The surface this binder covers is a patchwork: one face of a helix, some neighbouring strands and the loops around them, with hydrophobic and charged side chains lying close together. It belongs to a pyridoxamine 5'-phosphate oxidase family protein from Aeromicrobium, and the binder is a 70-residue minibinder.

Target sequence: MSQTGPTVLDHDEALALLGAGVVGRIAFVDHDGTLQLVPVNYRELDGDVFWLTAAGGILARSADADQVAFQVDHHDDTFQSGWSILLRGRAEVVHDEGLAATLADRGLRPWAPGERTTLVRLRAAAMTGRRVRLAPA

Starting binder sequence: GKKVTFKEAIKALKEMFELSSPESDKAFVMYFQFLAKLRDASPEERQKLLDEVYEEAKKGIEEEKKKNAQ

This is the structural model for those sequences.
């Protein structure tokens, strides 16, 4: 019974992998008590996670939540290994046009042409990263 | 000149990964960082990135071989 359990990634490794992803999930308790779990295109910048949302949509309400969780993962069959990053913190609407332009240059752009969107930041208070590598047969 | 291909870069990363202990995540992190950098690279930057990651992987292979020889 060969068992290689998850390895806890150090902070710099977790941050590097967070920066490598493009799609994750946002979880929060909505104003009506509903637990939301919503996929997002995201980008990392300086340890924070950013996504775009339509005003008044589900993702916009994440800025009202006491706590937001964000998760991203990836598994690669070629290397028979994967990683998962979990962040917790608070979300806030960002009004900085320069920051929005920087993130757009990094590929964070509206899904539909001409869509008006708002930039939201998750200020991470905690980050946990893990790696799973299957033991050789 | 010699240009590193994508296939050659991946082969080097796989060799480094296979030589590494199960607890090591160096090759693992390099692989995913390489994929992300390649995704974001302009056409002009692509060849430079391939050459760089290949050299980095080759250095990692040599380091792992030295560890395994002890």
């Amino acid at each position: 019974m060969s068992q290689t359990g998850p390895t806890v990634l150090d902070h710099d490794e977790a941050l590097a992998l967070l920066g490598a992803g493009v799609v994750g999930r946002i979880a929060f308790v909505d104003h009506d008590g509903t637990l939301q779990l919503v996929p997002v295109n995201y980008r990392e910048l300086d340890g924070d996670v950013f996504w775009l949302t339509a005003a008044g949509g589900i993702l916009a309400r994440s800025a009202d939540a006491d706590q937001v969780a964000f998760q991203v993962d990836h598994h690669d069959d070629t290397f028979q290994s994967g990683w998962s990053i979990l962040l917790r913190g608070r979300a806030e609407v960002v009004h900085d046009e320069g920051l929005a332009a920087t993130l757009a240059d990094r590929g964070l752009r509206p899904w539909a042409p001409g869509e008006r969107t708002t930039l939201v930041r998750l200020r991470a208070a905690a980050m946990t990263g893990r790696r799973v590598r299957l033991a050789p047969a | 000149g010699k240009k590193v291909t994508f296939k050659e870069a991946i082969k080097a990363l796989k060799e480094m990964f296979e030589l590494s202990s199960p607890e090591s995540d160096k090759a693992f992190v390099m692989y995913f960082q390489f994929l992300a950098k390649l995704r974001d690279a302009s056409p002009e930057e692509r060849q430079k990135l391939l050459d760089e990651v290949y050299e980095e992987a080759k250095k990692g292979i040599e380091e792992e071989k030295k560890k395994n020889a002890q």

Every structure here is a model, and every change in binding is predicted rather than measured. Each mutant is made from the current lead, the best design so far, and compared with it. At first, that is the starting binder.

Q: What does F17Y+F28W do, enlarging an aromatic side chain in each of the binder's first two helices?

A: The pair is predicted to be neutral, so the starting binder stays. Neither it nor the mutant can be placed on the target with confidence, which leaves no reliable contacts to compare.

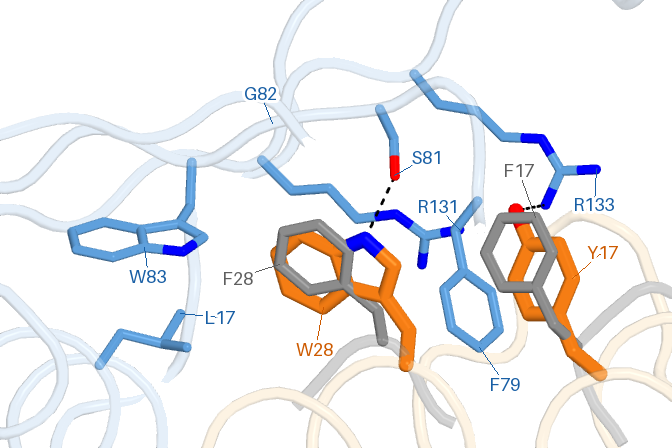
F17Y+F28W near target Leu17, Phe79, Trp83 and Arg131, with old side chains in gray, new ones in orange and target residues in blue. Each close-up shows one of several predicted models, with close polar atoms joined by dashes; the text goes by what most predictions agree on, which may be fewer bonds.

Q: How does K14R, in the first helix, compare?

A: It ranks about level with the current lead and is not kept. Arginine preserves lysine's positive charge, and the binder's position remains uncertain.

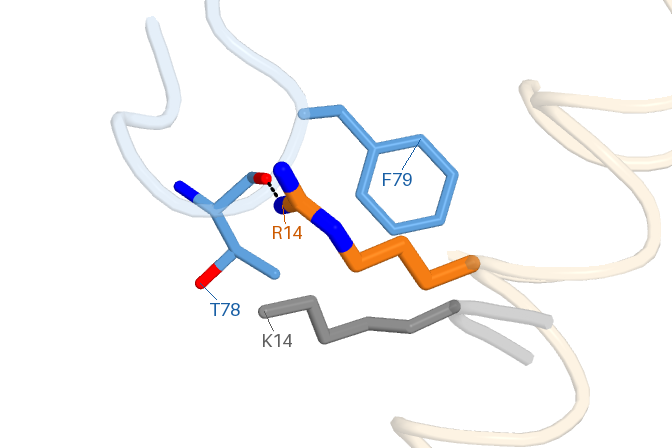
K14R with target Thr78 and Phe79.

Q: What about Y31F, which removes a hydroxyl from the second helix?

A: This swap is expected to hurt. The hydroxyl may be useful, but without a dependable model of the complex we can't assign it a partner.

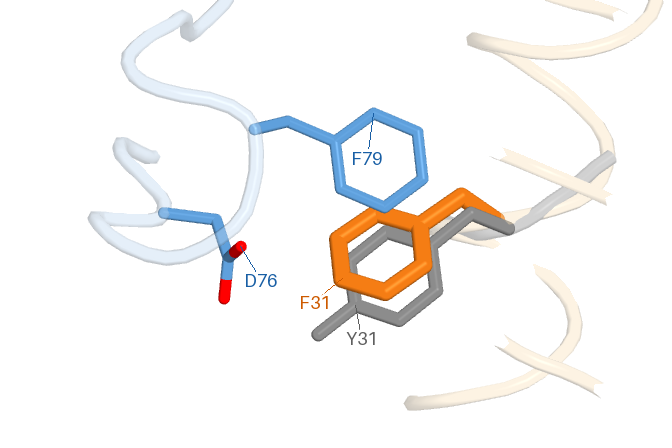
Y31F with target Asp76 and Phe79.

Q: What happens with P22Y, in the loop between those helices?

A: The mutant is predicted to bind worse. Proline restricts the backbone and may help shape this loop, though that is only a guess while the docking is unresolved.

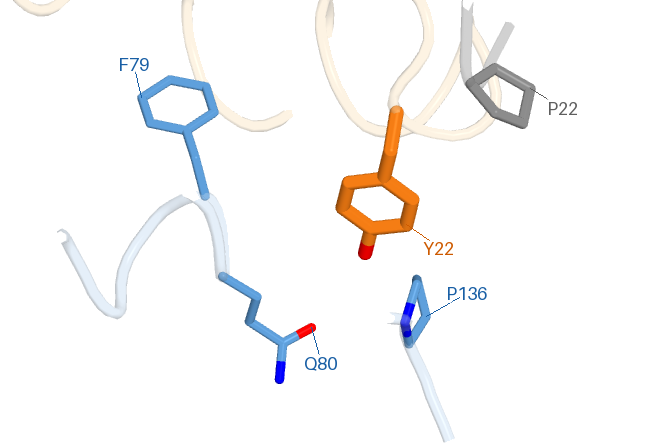
P22Y near target Phe79, Gln80 and Pro136, with the old binder laid onto the new pose.

Q: How does S24D+F28L+R39I fare?

A: It ranks lower. The swaps add a negative charge to the loop and take a ring and a positive charge from the second helix. With no trustworthy placement, none can be singled out.

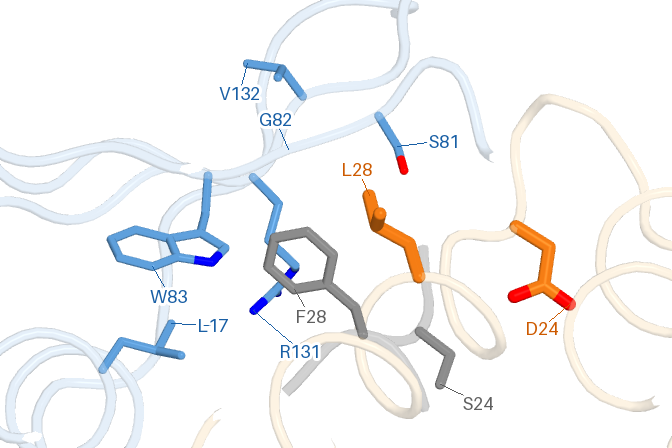
F28L and S24D near target Leu17, Trp83, Arg131 and Val132.

Q: And F17M+V29A, one swap in each of the two helices?

A: Together they are predicted to be deleterious. One trades a ring for a flexible chain and the other trims a branched side chain, but the complex is still too uncertain to show why that matters.

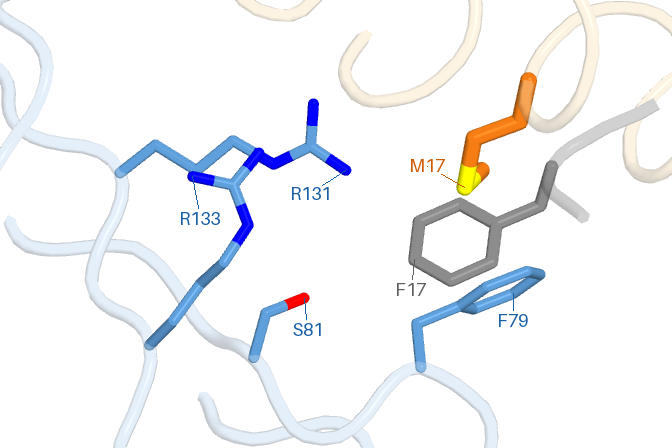
F17M with target Phe79, Ser81, Arg131 and Arg133.

Q: What does F32L do in the second helix?

A: It is expected to reduce affinity. Leucine is hydrophobic too, so the ring's size or flat shape may count here, although there are no firm contacts to confirm it.

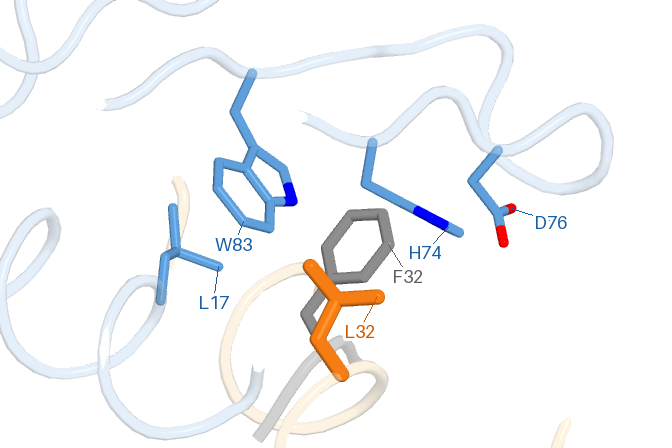
F32L with target Leu17, His74, Asp76 and Trp83.

Q: What about L13F+P22V+F28Y, spanning the first helix, the loop and the second helix?

A: This mutant ranks below the starting binder, which remains the current lead. It also lacks a convincing position on the target, so the drop goes unexplained.

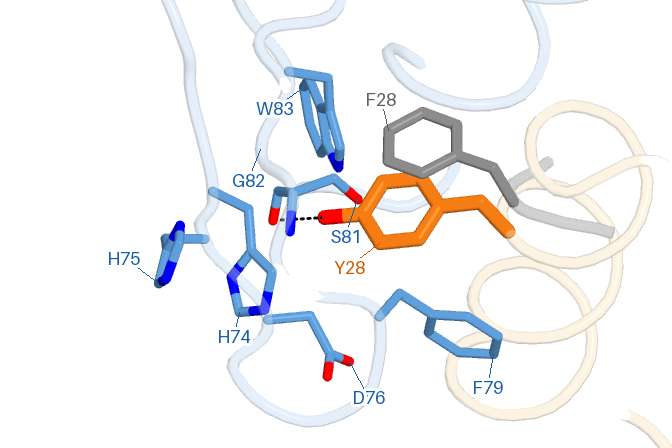
F28Y near target His74, Asp76, Phe79 and Trp83.

Q: What follows from D25S, at the start of the second helix?

A: The swap is expected to enhance affinity, and the mutant becomes the current lead. The binder now settles into a credible position, with its Ser25 just brushing target Leu9, Glu13 and Arg131.

Such light contact suggests that the benefit lies partly in what was removed. An aspartate here could be repelled by target Glu13, even with Arg131 nearby, whereas a small, neutral serine can sit beside either charge.

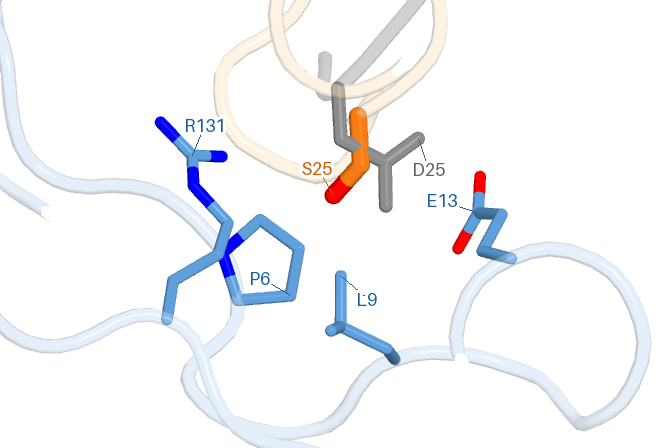
D25S with target Leu9, Glu13 and Arg131.

Q: How does F17D+V29A+Q33R compare?

A: It is predicted to bind far better, and all three swaps are carried forward. In the first helix, the binder's Phe17 only grazed target Arg131. Asp17 forms a salt bridge with that arginine and rests against target Phe79.

In the second helix, Val29 lay against target Glu13 and Leu17, while the smaller Ala29 keeps only Glu13. Arg33 retains the contact that Gln33 made with target Ala16 and adds a hydrogen bond to the backbone of target Asp12.

The surroundings shift too. The binder's backbone gains hydrogen bonds from Pro22 and Ser24 to target Arg133, and from Lys26 to target Glu13. Meanwhile, binder Ser24 loses its backbone bond to Arg131, Tyr31 its bond to Asp76, and Phe28 its contact with Gly82. The salt bridge is an appealing explanation, but this mutant can't divide the credit. V29A, after all, was also part of a pair that ranked lower.

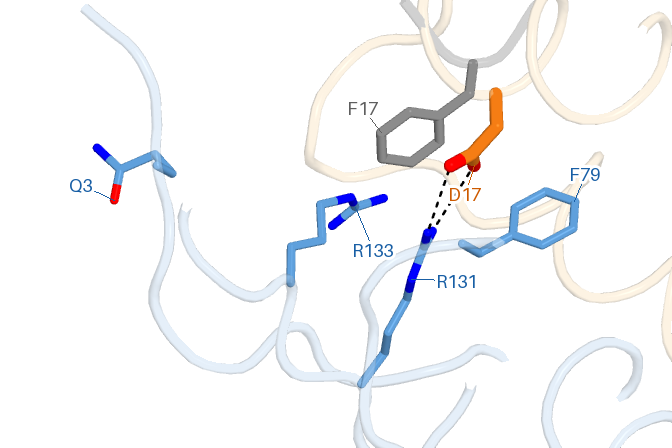
F17D with target Phe79, Arg131 and Arg133.

Q: What does F28Y+R33F do to the second helix?

A: It is expected to hurt badly. In the current lead, binder Phe28 nestles among target Leu17, Phe79, Ser81, Trp83 and Arg131, and binder Arg33 bonds to the target's backbone. The mutant can no longer be docked with confidence. A hydroxyl may fit poorly in the snug space around position 28, and phenylalanine cannot make arginine's side-chain hydrogen bond, so either swap could be responsible.

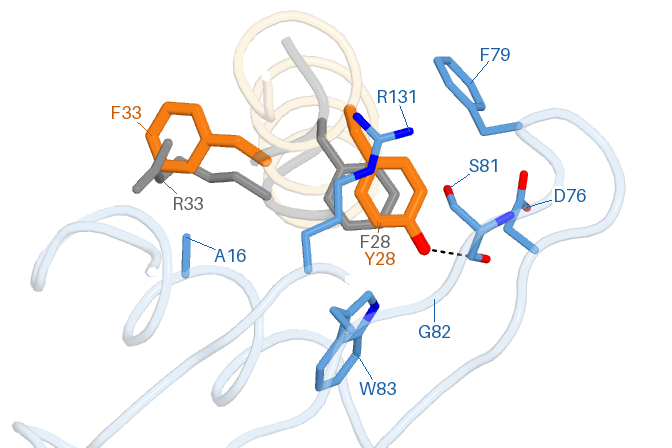
F28Y+R33F near target Ala16, Phe79, Trp83 and Arg131.

Q: What about F28M on its own?

A: This mutant ranks far lower. The binder's Met28 still reaches target Leu17, Phe79, Trp83 and Arg131, but not Ser81. Elsewhere, binder Lys14 leaves target Phe79, and binder Arg33 and Arg39 lose their hydrogen bonds to the backbone of target Asp12 and Gly19. A restored bond from the binder's Ser24 backbone to target Arg131 apparently does not compensate.

Hydrophobicity alone seems insufficient here. A rigid, flat ring probably seats the helix among the target's aromatic residues in a way that flexible methionine cannot.

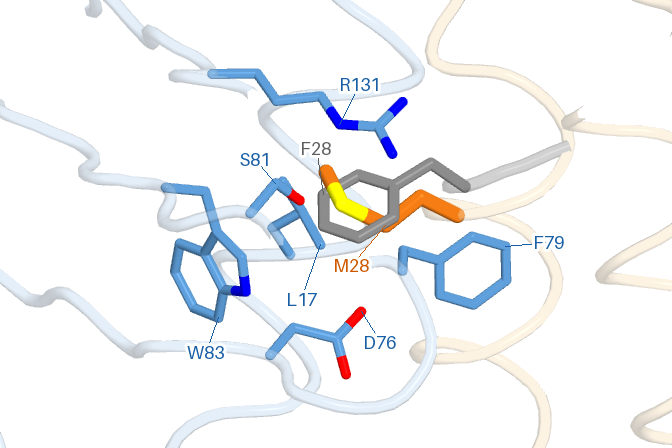
F28M with target Leu17, Phe79, Ser81, Trp83 and Arg131.

Q: How does Y31T+F32I fare, with two neighbouring rings replaced by branched side chains?

A: It is expected to reduce affinity sharply. Binder Thr31 touches target Phe79, as Tyr31 did. The larger change is at position 32, where phenylalanine spanned target Leu17, Ala20, His74, Asp76 and Trp83, and isoleucine meets only Leu17 and Asp76.

Binder Arg33 and Arg39 again lose their bonds to the target's backbone. New contacts, including a salt bridge from Arg33 to target Glu44, do not rescue the mutant, nor does Arg39's escape from the like-charged target Arg43. Lost packing at 32 would fit the earlier F32L result, but Thr31 may share the blame, and both new residues are less suited to a helix.

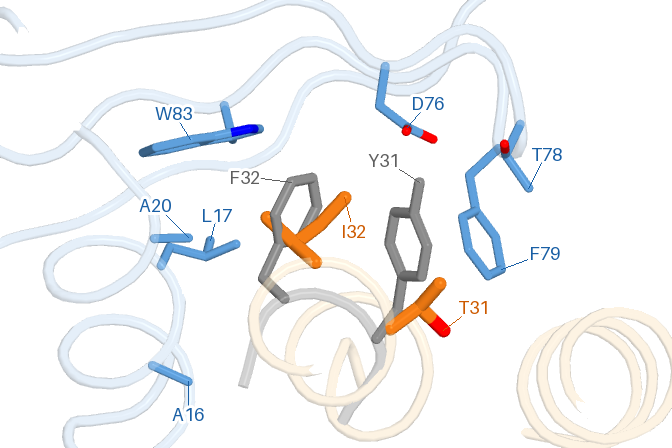
Y31T+F32I near target Leu17, Ala20, Asp76, Phe79 and Trp83.

Q: What happens with D17I+P22D?

A: The combination is predicted to be strongly deleterious, and the binder's placement becomes unreliable. Isoleucine cannot form the salt bridge that binder Asp17 made with target Arg131. Replacing Pro22 may also loosen the loop whose backbone bonded to target Arg133. The two effects can't be separated here.

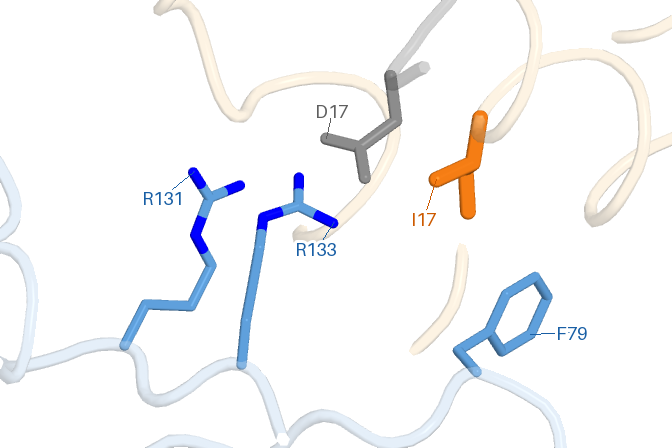
D17I with target Phe79, Arg131 and Arg133.

Q: And S24E+K26R+A36Q, in the loop and second helix?

A: This mutant is predicted to bind far worse, with no clear docking position. Binder Ser24 and Lys26 bonded to target Arg133 and Glu13 through their backbones, so new side chains would presumably disturb those bonds only indirectly. Binder Ala36 sat against target Ala20, where glutamine may be too bulky. Any of the three could contribute.

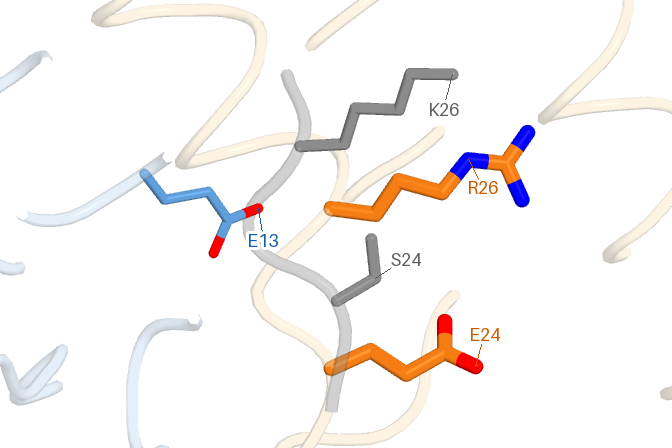
S24E+K26R with target Glu13.

Q: What does L13V+D40Q do, with one swap in each of the two helices?

A: It ranks much lower, and the model loses confidence in the complex. Binder Leu13 made only glancing contact with target Phe79, as did binder Asp40 with target Arg106, so the contacts don't account for a drop this large. Valine might unsettle the first helix, or the lost negative charge might matter at a distance.

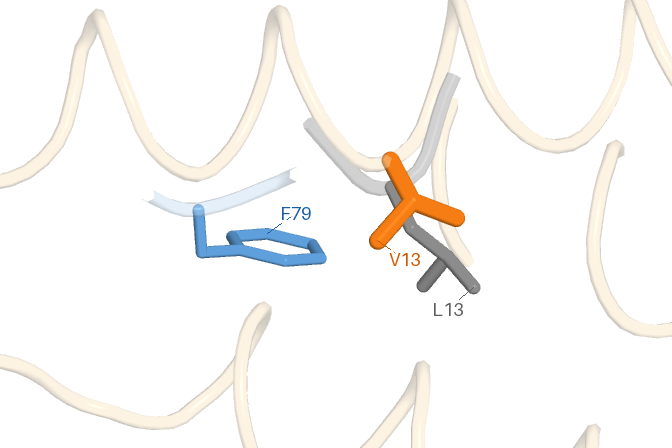
L13V with target Phe79.

Q: How does D17N compare, replacing an acid with its amide?

A: It is expected to hurt a great deal. Binder Asp17 lay against target Phe79 and paired with target Arg131, whereas the Asn17 mutant has no dependable position at all. Asparagine is nearly the same size and can still form hydrogen bonds, so this single swap points to the negative charge as what the current lead relies on.

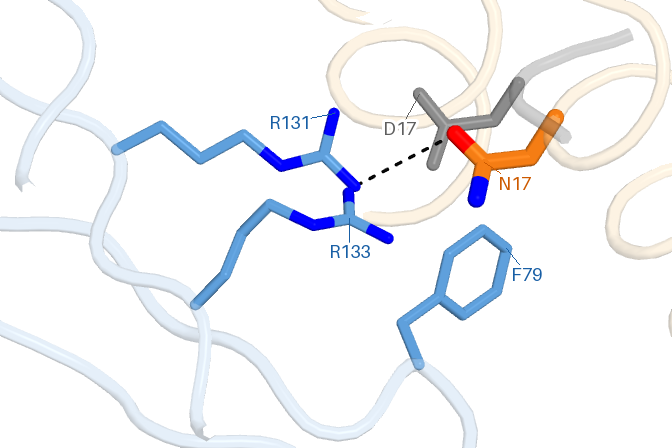
D17N with target Phe79, Arg131 and Arg133.

Q: What about I10Q+F32Y, adding a polar group to each of the two helices?

A: The pair is predicted to be beneficial, and it becomes the current lead. Binder Ile10 hardly reached target Thr78, but Gln10 lies against it. Binder Tyr32 keeps phenylalanine's packing with target Leu17, Ala20 and Trp83, gives up His74, and forms hydrogen bonds with Asp76 and Trp83. Binder Phe28 also gains contact with target Asp76.

Tyrosine plausibly suits this spot because it keeps the ring while offering a hydroxyl to nearby polar groups. Neither swap was tried alone, however, so the gain belongs to the pair.

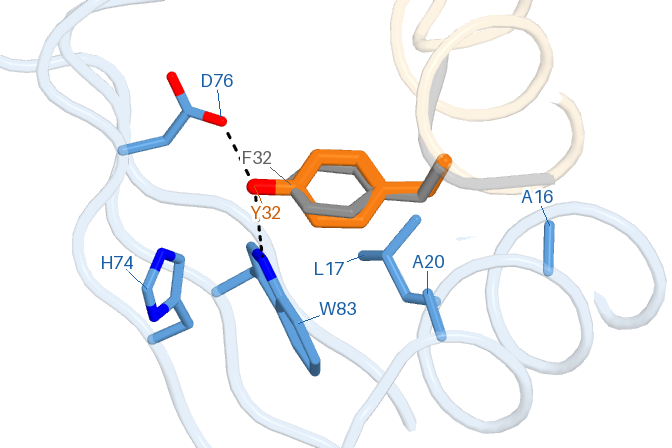
F32Y with target Leu17, Ala20, His74, Asp76 and Trp83.

That mutant is the best design overall. It carries I10Q+F17D+D25S+V29A+F32Y+Q33R, has a confidently modelled interface, and is predicted to bind far better than the starting binder.

Final binder sequence: GKKVTFKEAQKALKEMDELSSPESSKAFAMYYRFLAKLRDASPEERQKLLDEVYEEAKKGIEEEKKKNAQ

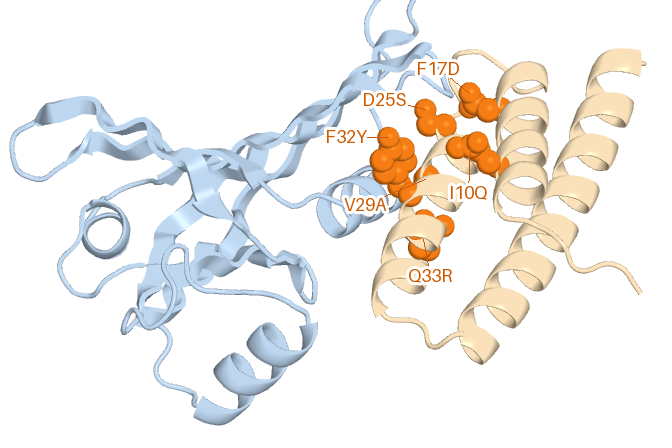
The whole final complex, with the target in pale blue, the binder in pale orange and side chains that differ from the start as orange spheres.

So what does this target want from a binder? The predictions favor an aromatic core on the second helix, with phenylalanine at 28 among target Leu17, Phe79 and Trp83, and a ring at 32, where tyrosine can also bond to target Asp76 and Trp83. Beside that core, they favor a negative charge at 17 to pair with target Arg131, and a small, neutral side chain at 25, where serine hydrogen-bonds to the same arginine in the final model.

The evidence is less direct around the edges. Binder Gln10, Lys14 and Tyr31 cover the target's Thr78 and Phe79 loop, while the backbone of binder Pro22 and Ser24 holds target Arg133. Binder Ala29, Arg33 and Ala36 lie along the target's helix, Arg39 bonds to the backbone of target Gly19 and Ala20 despite the nearby positive charge of Arg43, and Asp40 now forms a salt bridge with target Arg106.

The predictions argue against non-aromatic replacements at binder positions 28 and 32, an acid at 25, and losing the charge at 17. They also discourage replacing Pro22 or Tyr31, since every mutant that did so ranked lower.